User: The target is a fluoroacetyl-CoA-specific thioesterase-like domain-containing protein from Eubacteriales: MELKKALEEGMSLTIQKKVTIDDAALHYGSGKIQDLFATPRLVALMIEASTQLIDGPLPEGYVSVGHHFEVDHFKPTLVGATVTIEVKISKVVDNRYTLDMNAYDEFGPIGSGQHTRSIVDYKILVKRAQDRERAGK

The starting binder is this nanobody: EVQLLESGGGEVQPGGSLRLSCAASGFTVSSSIMSWYRQAPGKQREWVSVIFASGGTVYAESVKGRFTISRDNAKNTLYLQMSSLRAEDTAVYYCAKSKGYRGRGETYWGQGTLVTVKP

Modelled complex:
């Protein structure tokens, strides 16, 4: 199978999520910031969008795995607002896919980042984890 | 060189409609994140709407249901269709292109077009 023809630079995907209390900073830090969209949830949504874009066309048994993630989260968003995230493949070098990511709410841009992923056989990925466990014992 | 040239502003009565245009050069609108912003007298510039490369759109709550962002890829032009206009919509409207993550969210701006909704 030729993965290069299935995934190309410029391919993009957008997701939306209404921010709930489960996405709030209350649950992801000191607990002192309530009712604001948490940075870890922004990261999670960016990864979710990235995997929807890349993993969708993959044959059975293959997944993508992340290698690098950078994000700026530069505006706060209240619980109840809607966040929209676009991810776009900006670079493909062999089996390394770079995604540019941008997030908006109803008041404008709230964050941006870059993320890299590679396609792997799921069974091989799990075996690598098992091998590390055995070597460490 | 990125250039953004807005047009279509003018005076309108409450409840009226206008369509703003933004002719772009130096880049491809359909592969870019494009926005409209506005700045009312004495206020900070505020974001109005965005259209993503994917075609997805998001609107500020204050304009949702009244404004529609769109593009014509053949003409490399961004639009803002404004309907049910109100006095608080009076502002200079700016077309904007995001520089992306490496530009740290920085934006290329047009010079703006004035929309006046008479009281």
């Amino acid at each position: 199978m030729e993965l290069k023809k299935a995934l190309e630079e410029g391919m993009s995907l957008t997701i939306q999520k209404k921010v709930t209390i489960d996405d709030a900073a209350l649950h992801y830090g000191s607990g002192k910031i309530q009712d604001l969209f948490a940075t870890p949830r922004l990261v999670a949504l960016m990864i979710e969008a990235s995997t929807q874009l890349i993993d969708g066309p993959l044959p059975e048994g293959y997944v993508s795995v992340g290698h690098h993630f950078e994000v700026d989260h530069f505006k706060p968003t209240l619980v109840g607002a809607t966040v929209t995230i676009e991810v776009k493949i900006s670079k493909v070098v062999d089996n390394r896919y770079t995604l540019d990511m941008n997030a908006y709410d109803e008041f404008g841009p709230i964050g941006s980042g870059q993320h890299t992923r590679s396609i792997v056989d799921y069974k091989i990925l799990v075996k690598r984890a098992q091998d590390r466990e055995r070597a460490g014992k | 060189e990125v250039q953004l040239l807005e047009s279509g502003g003018g005076e309108v009565q409450p409840g009226g409609s206008l369509r703003l245009s933004c002719a772009a050069s130096g880049f491809t609108v359909s592969s870019s994140i494009m926005s409209w912003y506005r700045q009312a007298p004495g206020k900070q510039r505020e974001w109005v709407s965005v259209i993503f490369a994917s075609g997805g759109t998001v609107y500020a709550e204050s304009v949702k249901g009244r404004f529609t962002i769109s593009r014509d890829n053949a003409k490399n032009t961004l639009y803002l269709q404004m309907s049910s206009l109100r006095a608080e919509d009076t502002a200079v409207y700016y077309c904007a292109k995001s520089k992306g993550y490496r530009g740290r969210g920085e934006t290329y701006w047009g010079q703006g077009t004035l929309v006046t909704v008479k009281p």

Where do they meet?

Expert: The site spans several target strands and neighboring loops. Numbering each chain sequentially, binder Ile33, Trp47, Val50 and Phe52 gather around target Tyr104. Binder Ala53 and Ser54, in CDR2, hydrogen-bond to target Glu86, while CDR3 lies near target Glu70 and Gln114. All structures and binding effects here are predicted by computation, not measured in a laboratory.

User: In what direction, if any, would mutating binder Tyr101 to Phe and Thr107 to Ala move binding?

Expert: Sharply upward, by prediction, so this variant becomes the parent sequence. Without its hydroxyl, the CDR3 ring at 101 leaves target Glu70 and Asp72 for Asp100, stays against Gly113 and Gln114, and its backbone hydrogen-bonds to Ser112. Binder Arg104 settles against target Asp72 and Phe74, while binder Arg102 loses its hydrogen bond to target Gln114. Binder position 107 has no lasting contact either way, so Phe101 is the likelier cause, though neither mutation is isolated.

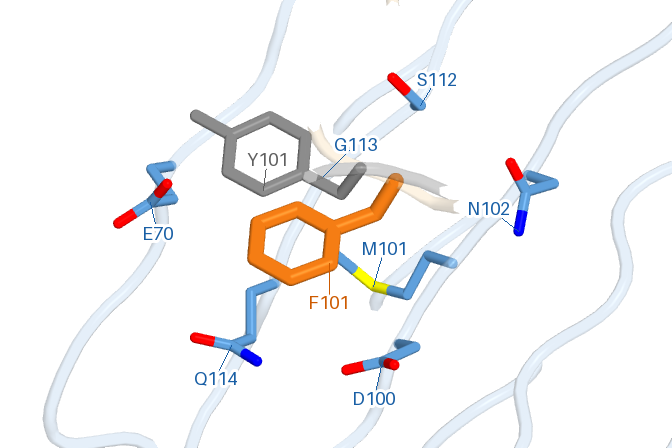
Tyr101 to Phe is shown with the old side chain gray, the new one orange, and target residues including Glu70, Asp100 and Ser112 blue. Here and below, any dashes link polar atoms that lie close in one sampled model; the discussion ignores those that don't recur across predictions.

User: Is the binder worse than the parent sequence after Phe52 to His and Gly100 to Leu?

Expert: Yes, it is predicted to bind far worse. In the parent, Phe52 rests against target Thr14, Thr84, Glu86 and Tyr104, while binder Gly100 only grazes target Asn102. The variant has no reliable pose. A more polar ring may suit that patch poorly, or leucine may crowd CDR3.

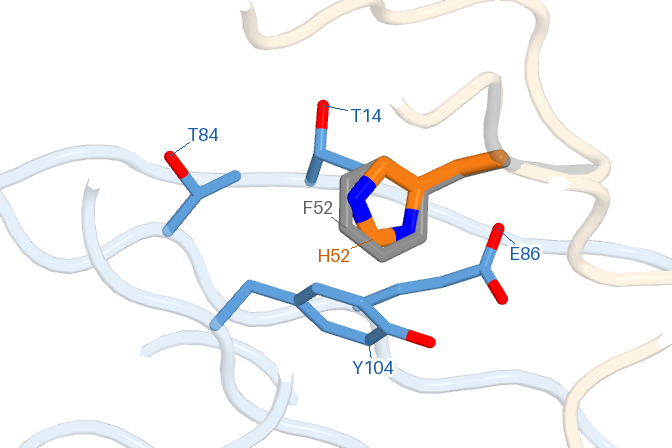
Phe52 to His is overlaid on the parent's pose beside target Thr84, Glu86 and Tyr104.

User: Does binding survive Phe52 to Val and Val58 to Ile intact?

Expert: No, predicted binding weakens greatly, and the variant cannot be placed with confidence. Both original CDR2 residues lean on target Thr84. Valine probably cannot span the surface that the ring covers, although the larger residue at 58 may contribute.

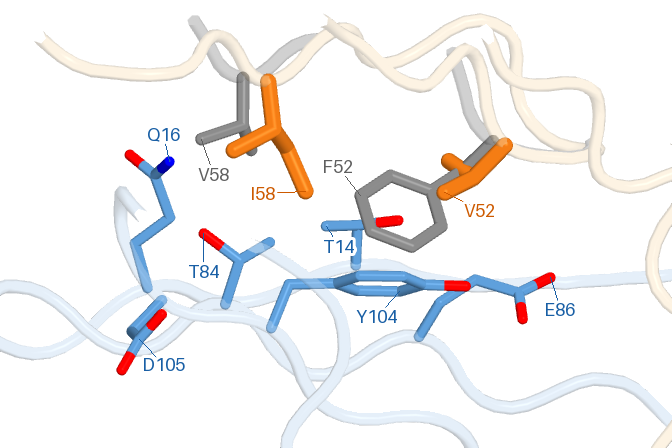
Phe52 to Val and Val58 to Ile appear with target Thr14, Thr84 and Tyr104.

User: If Val50 to Ile and Phe52 to His went into the binder, would the complex be more or less stable?

Expert: Much less stable, as modelled, with no dependable bound arrangement. Both parent residues touch target Tyr104, so extra bulk at one and polarity at the other could each disturb the fit around its ring.

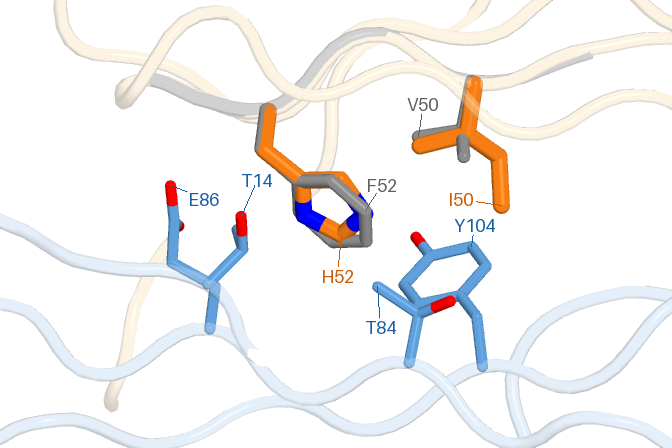
Val50 to Ile and Phe52 to His are laid onto the parent's pose near target Thr84 and Tyr104.

User: What is your best estimate of whether Ser35 to Trp strengthens, weakens or preserves binding?

Expert: It weakens binding greatly, by this prediction. The small CDR1 serine just brushes target Tyr104. No trustworthy pose emerges for the variant, but tryptophan plausibly needs more room than this spot offers.

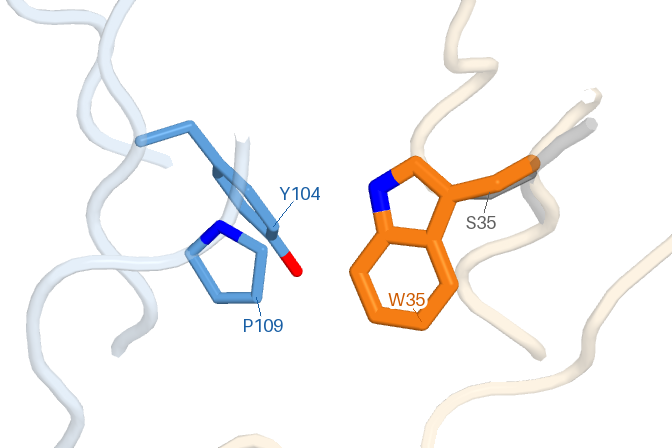
Ser35 to Trp is shown beside target Tyr104 and Pro109.

User: What is the expected binding outcome of Ser31 to Gln and Arg102 to Lys?

Expert: Improved binding is expected, and both mutations join the parent sequence. Position 31, in CDR1, keeps its backbone hydrogen bond to target Lys88. Binder Arg102 has a salt bridge to target Glu70 in the parent, whereas lysine finds no steady partner here. These contacts do not explain the gain.

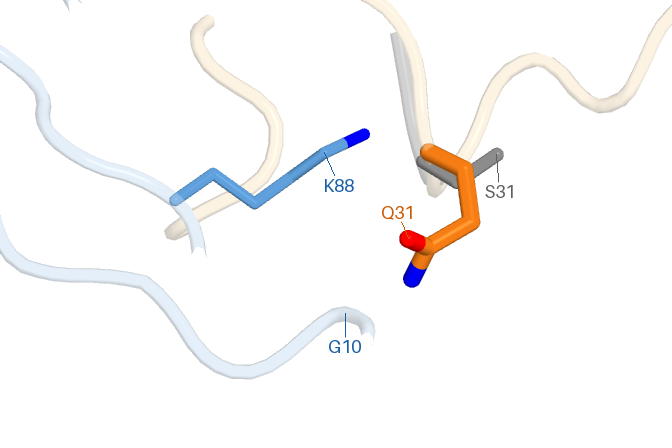
Ser31 to Gln is shown with target Gly10 and Lys88.

User: Which way, if any, would Phe52 to Val, Phe101 to Ile and Gly105 to Asp move binding?

Expert: Steeply downward, by prediction, leaving no convincing pose. The binder gives up one ring against target Tyr104 and another against target Gly113 and Gln114. It also gains a charge where Gly105 skims target Phe74 and Pro109. Any of these could be responsible.

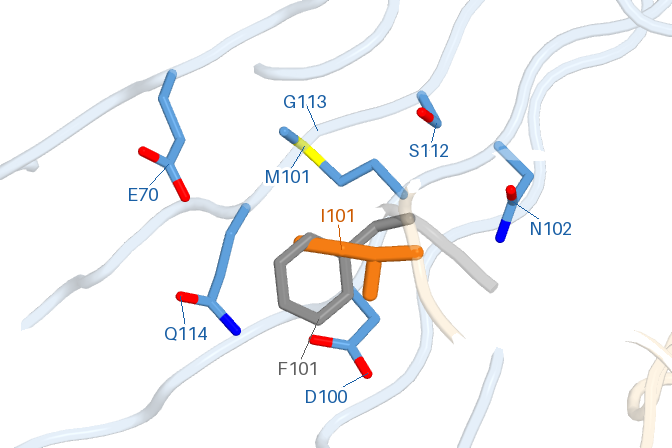
Phe101 to Ile appears among target Asp100, Ser112, Gly113 and Gln114.

User: Does Phe101 to Ser make a worse binder than the parent sequence?

Expert: No, it is predicted to bind better, and serine is carried forward. It loses contact with target Gln114, but still touches target Asp100 and Gly113 and keeps the backbone hydrogen bond to Ser112. A new hydrogen bond joins its backbone to that of Gly113, suggesting that a small side chain lets CDR3 lie closer along the strand.

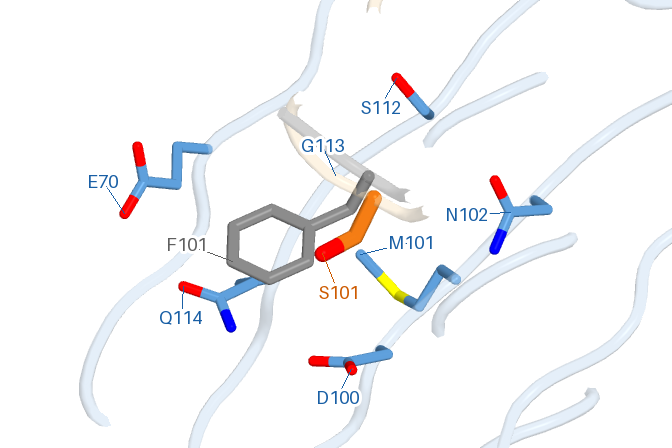
Phe101 to Ser is shown against target Asp100, Ser112 and Gly113.

User: Does binding come through Val50 to Ile intact?

Expert: No, computed binding falls sharply. Isoleucine still meets target Tyr104, but binder Trp47 loses that contact, binder Ser54 leaves target Leu13, and the backbone bond from binder Ser101 to target Gly113 disappears. One extra carbon seems enough to unsettle a close fit.

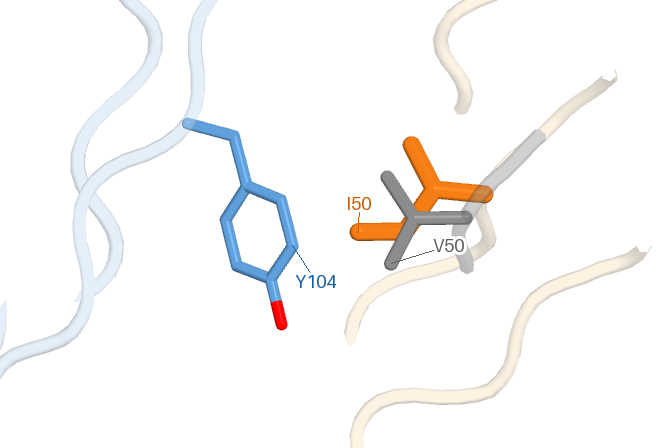
Val50 to Ile is shown next to target Tyr104.

User: With Thr57 to Leu, Ser98 to Asp and Ser101 to Phe, would the complex be more or less stable?

Expert: More stable, as modelled, making this the parent sequence. In CDR3, Ser98 only grazes target Asn102 and Tyr104, whereas aspartate hydrogen-bonds to Tyr104. Position 57 stays in marginal contact with target Gln16. Phe101 trades serine's backbone bonds for packing across target Glu70, Val71 and Ser112 through Gln114, and binder Arg104 stops packing against target Asp72. A carboxylate suits a tyrosine hydroxyl, so Asp98 may help, but its contribution is not isolated.

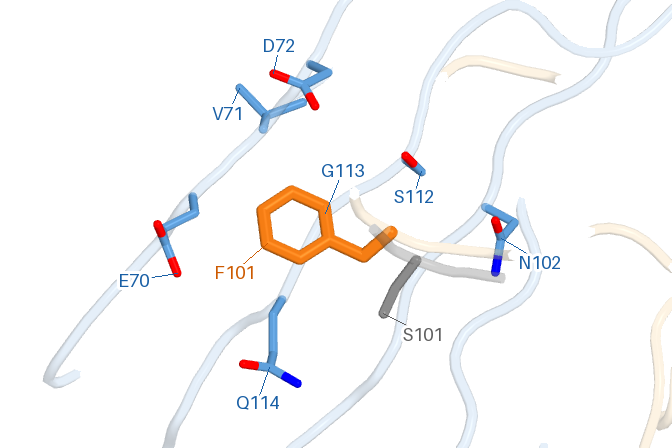
Ser101 to Phe appears with target Glu70, Val71, Gly113 and Gln114.

User: What should be expected from Ile33 to Pro and Asp98 to Ser?

Expert: Greatly diminished binding is expected. Proline still touches target Asn102 and Tyr104, but serine gives up the hydrogen bond to Tyr104. The binder also loses a Ser54 hydrogen bond to target Glu86, Arg104 packing against target Phe74, and a salt bridge that Lys102 makes to target Glu70 in this parent. Proline may distort CDR1, compounding the loss at 98.

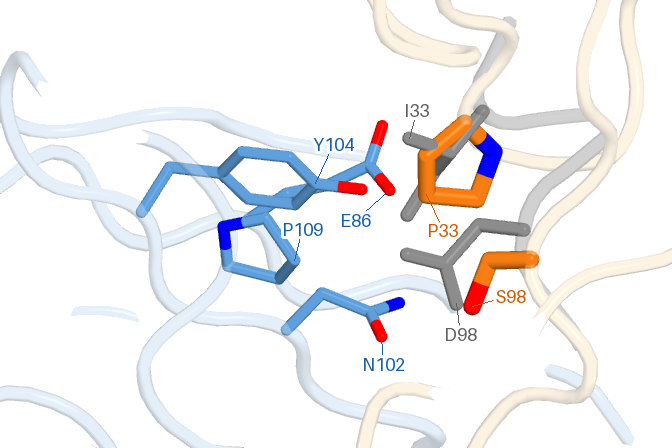
Ile33 to Pro and Asp98 to Ser are shown near target Asn102 and Tyr104.

User: In what direction, if any, would Gln31 to Tyr and Phe101 to Asn move binding?

Expert: Far downward, by prediction, and the binder shifts on the target. Position 31 loses its backbone bond to target Lys88, and Asn101 merely brushes target Asp72 in place of the ring's broad packing. Binder Ile33 slides from target Asn102 and Tyr104 to Phe74 and Pro109, while binder Tyr37 hydrogen-bonds to target Lys75. Either mutation could drive the shift.

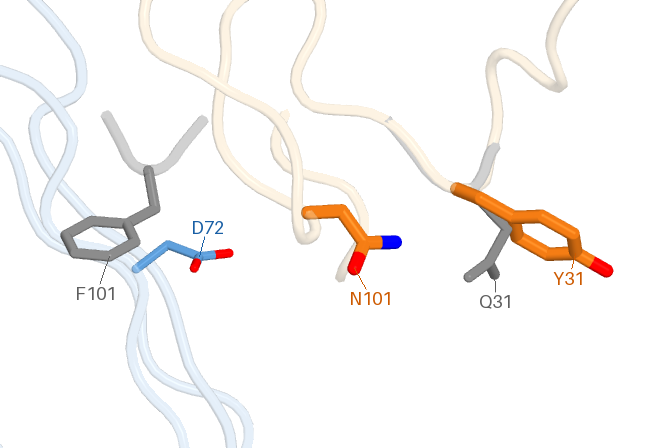
Gln31 to Tyr and Phe101 to Asn are shown with target Asp72, the parent overlaid on the variant's pose.

User: Is the binder worse than the parent sequence after Ile33 to Thr?

Expert: Yes, it is predicted to bind worse. Threonine stays against target Tyr104 and exchanges packing on target Asn102 for a hydrogen bond. That bond apparently does not repay the lost hydrophobic surface.

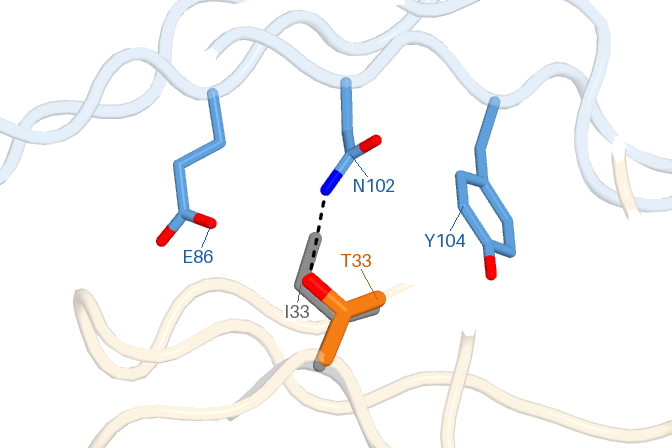
Ile33 to Thr appears beside target Glu86, Asn102 and Tyr104.

User: Does binding survive Phe52 to Asp, Asp98 to Thr and Gly105 to Ala intact?

Expert: No, modelled binding weakens severely, and the pose is uncertain. Aspartate at 52 would replace a hydrophobic ring with a negative charge near target Glu86, inviting repulsion. Removing Asp98, the partner of target Tyr104, or enlarging Gly105 near target Phe74 could also cost something.

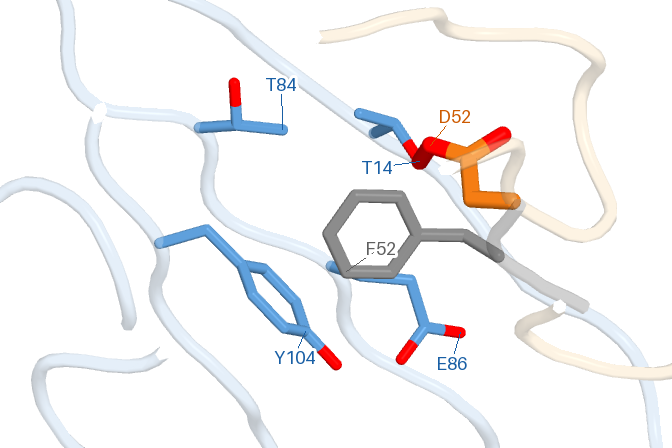
Phe52 to Asp is shown with target Thr84, Glu86 and Tyr104.

User: Would Phe52 to Leu, Phe101 to Tyr and Lys102 to Glu make the complex more or less stable?

Expert: Far less stable, by prediction, with no reliable structure to inspect. Glutamate at 102 would turn the salt bridge with target Glu70 into a meeting of like charges. Leucine may also cover target Thr84 and Tyr104 less well than a flat ring, and the hydroxyl at 101 cannot be judged separately.

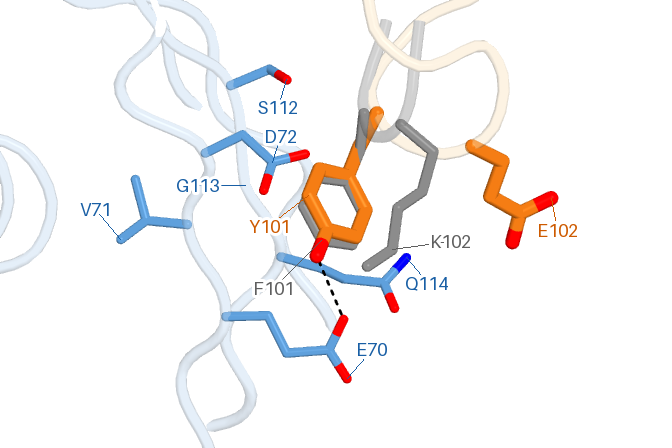
Phe101 to Tyr and Lys102 to Glu appear near target Glu70, Asp72 and Gln114.

User: By your best estimate, do Phe52 to Tyr and Phe101 to Tyr strengthen, weaken or preserve binding?

Expert: They weaken it greatly, by this prediction. Tyr52 keeps the ring's contacts, adds target Thr14 and hydrogen-bonds to the backbone of target Thr84. Tyr101 hydrogen-bonds to target Glu70, and binder Arg104 packs against target Asp72, but binder Lys102 loses its salt bridge to Glu70. The new bonds may not offset that loss and the cost of taking two hydroxyls out of water.

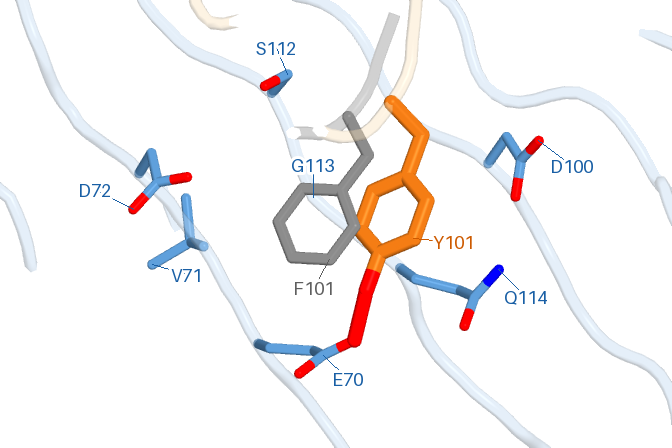
Phe101 to Tyr is shown among target Glu70, Asp100, Gly113 and Gln114.

User: Which variant ranks highest overall?

Expert: The one carrying Ser31 to Gln, Thr57 to Leu, Ser98 to Asp, Tyr101 to Phe, Arg102 to Lys and Thr107 to Ala. Its interface is confidently modelled, and it is predicted to bind far better than the start.

Its sequence is: EVQLLESGGGEVQPGGSLRLSCAASGFTVSQSIMSWYRQAPGKQREWVSVIFASGGLVYAESVKGRFTISRDNAKNTLYLQMSSLRAEDTAVYYCAKDKGFKGRGEAYWGQGTLVTVKP

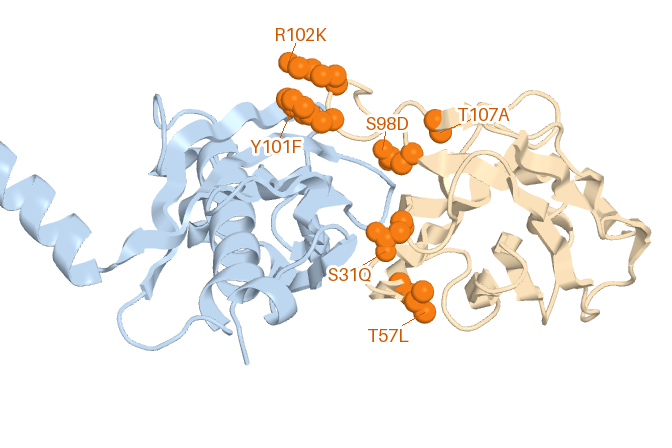
The whole final complex has the target in pale blue, the binder in pale orange and side chains that differ from the start as orange spheres.

User: What does this target want from a binder?

Expert: The predictions favor a snug hydrophobic cluster around target Tyr104, built from binder Ile33, Trp47, Val50 and Phe52, with Asp98 supplying a hydrogen bond. Beside it, binder Ala53 and Ser54 hydrogen-bond to target Glu86. In the best model, positive CDR3 side chains meet acidic ones, binder Lys102 with target Glu70 and binder Arg104 with target Asp72. Binder position 101 can work through phenylalanine packing or serine's backbone bonds, and serine leads in the only direct comparison.

They disfavor extra bulk at binder positions 35 and 50, and threonine in place of Ile33. Every variant replacing Phe52 or restoring Tyr101 also fares far worse, though always alongside other mutations. At this site, an added hydrogen bond does not by itself mean stronger predicted binding.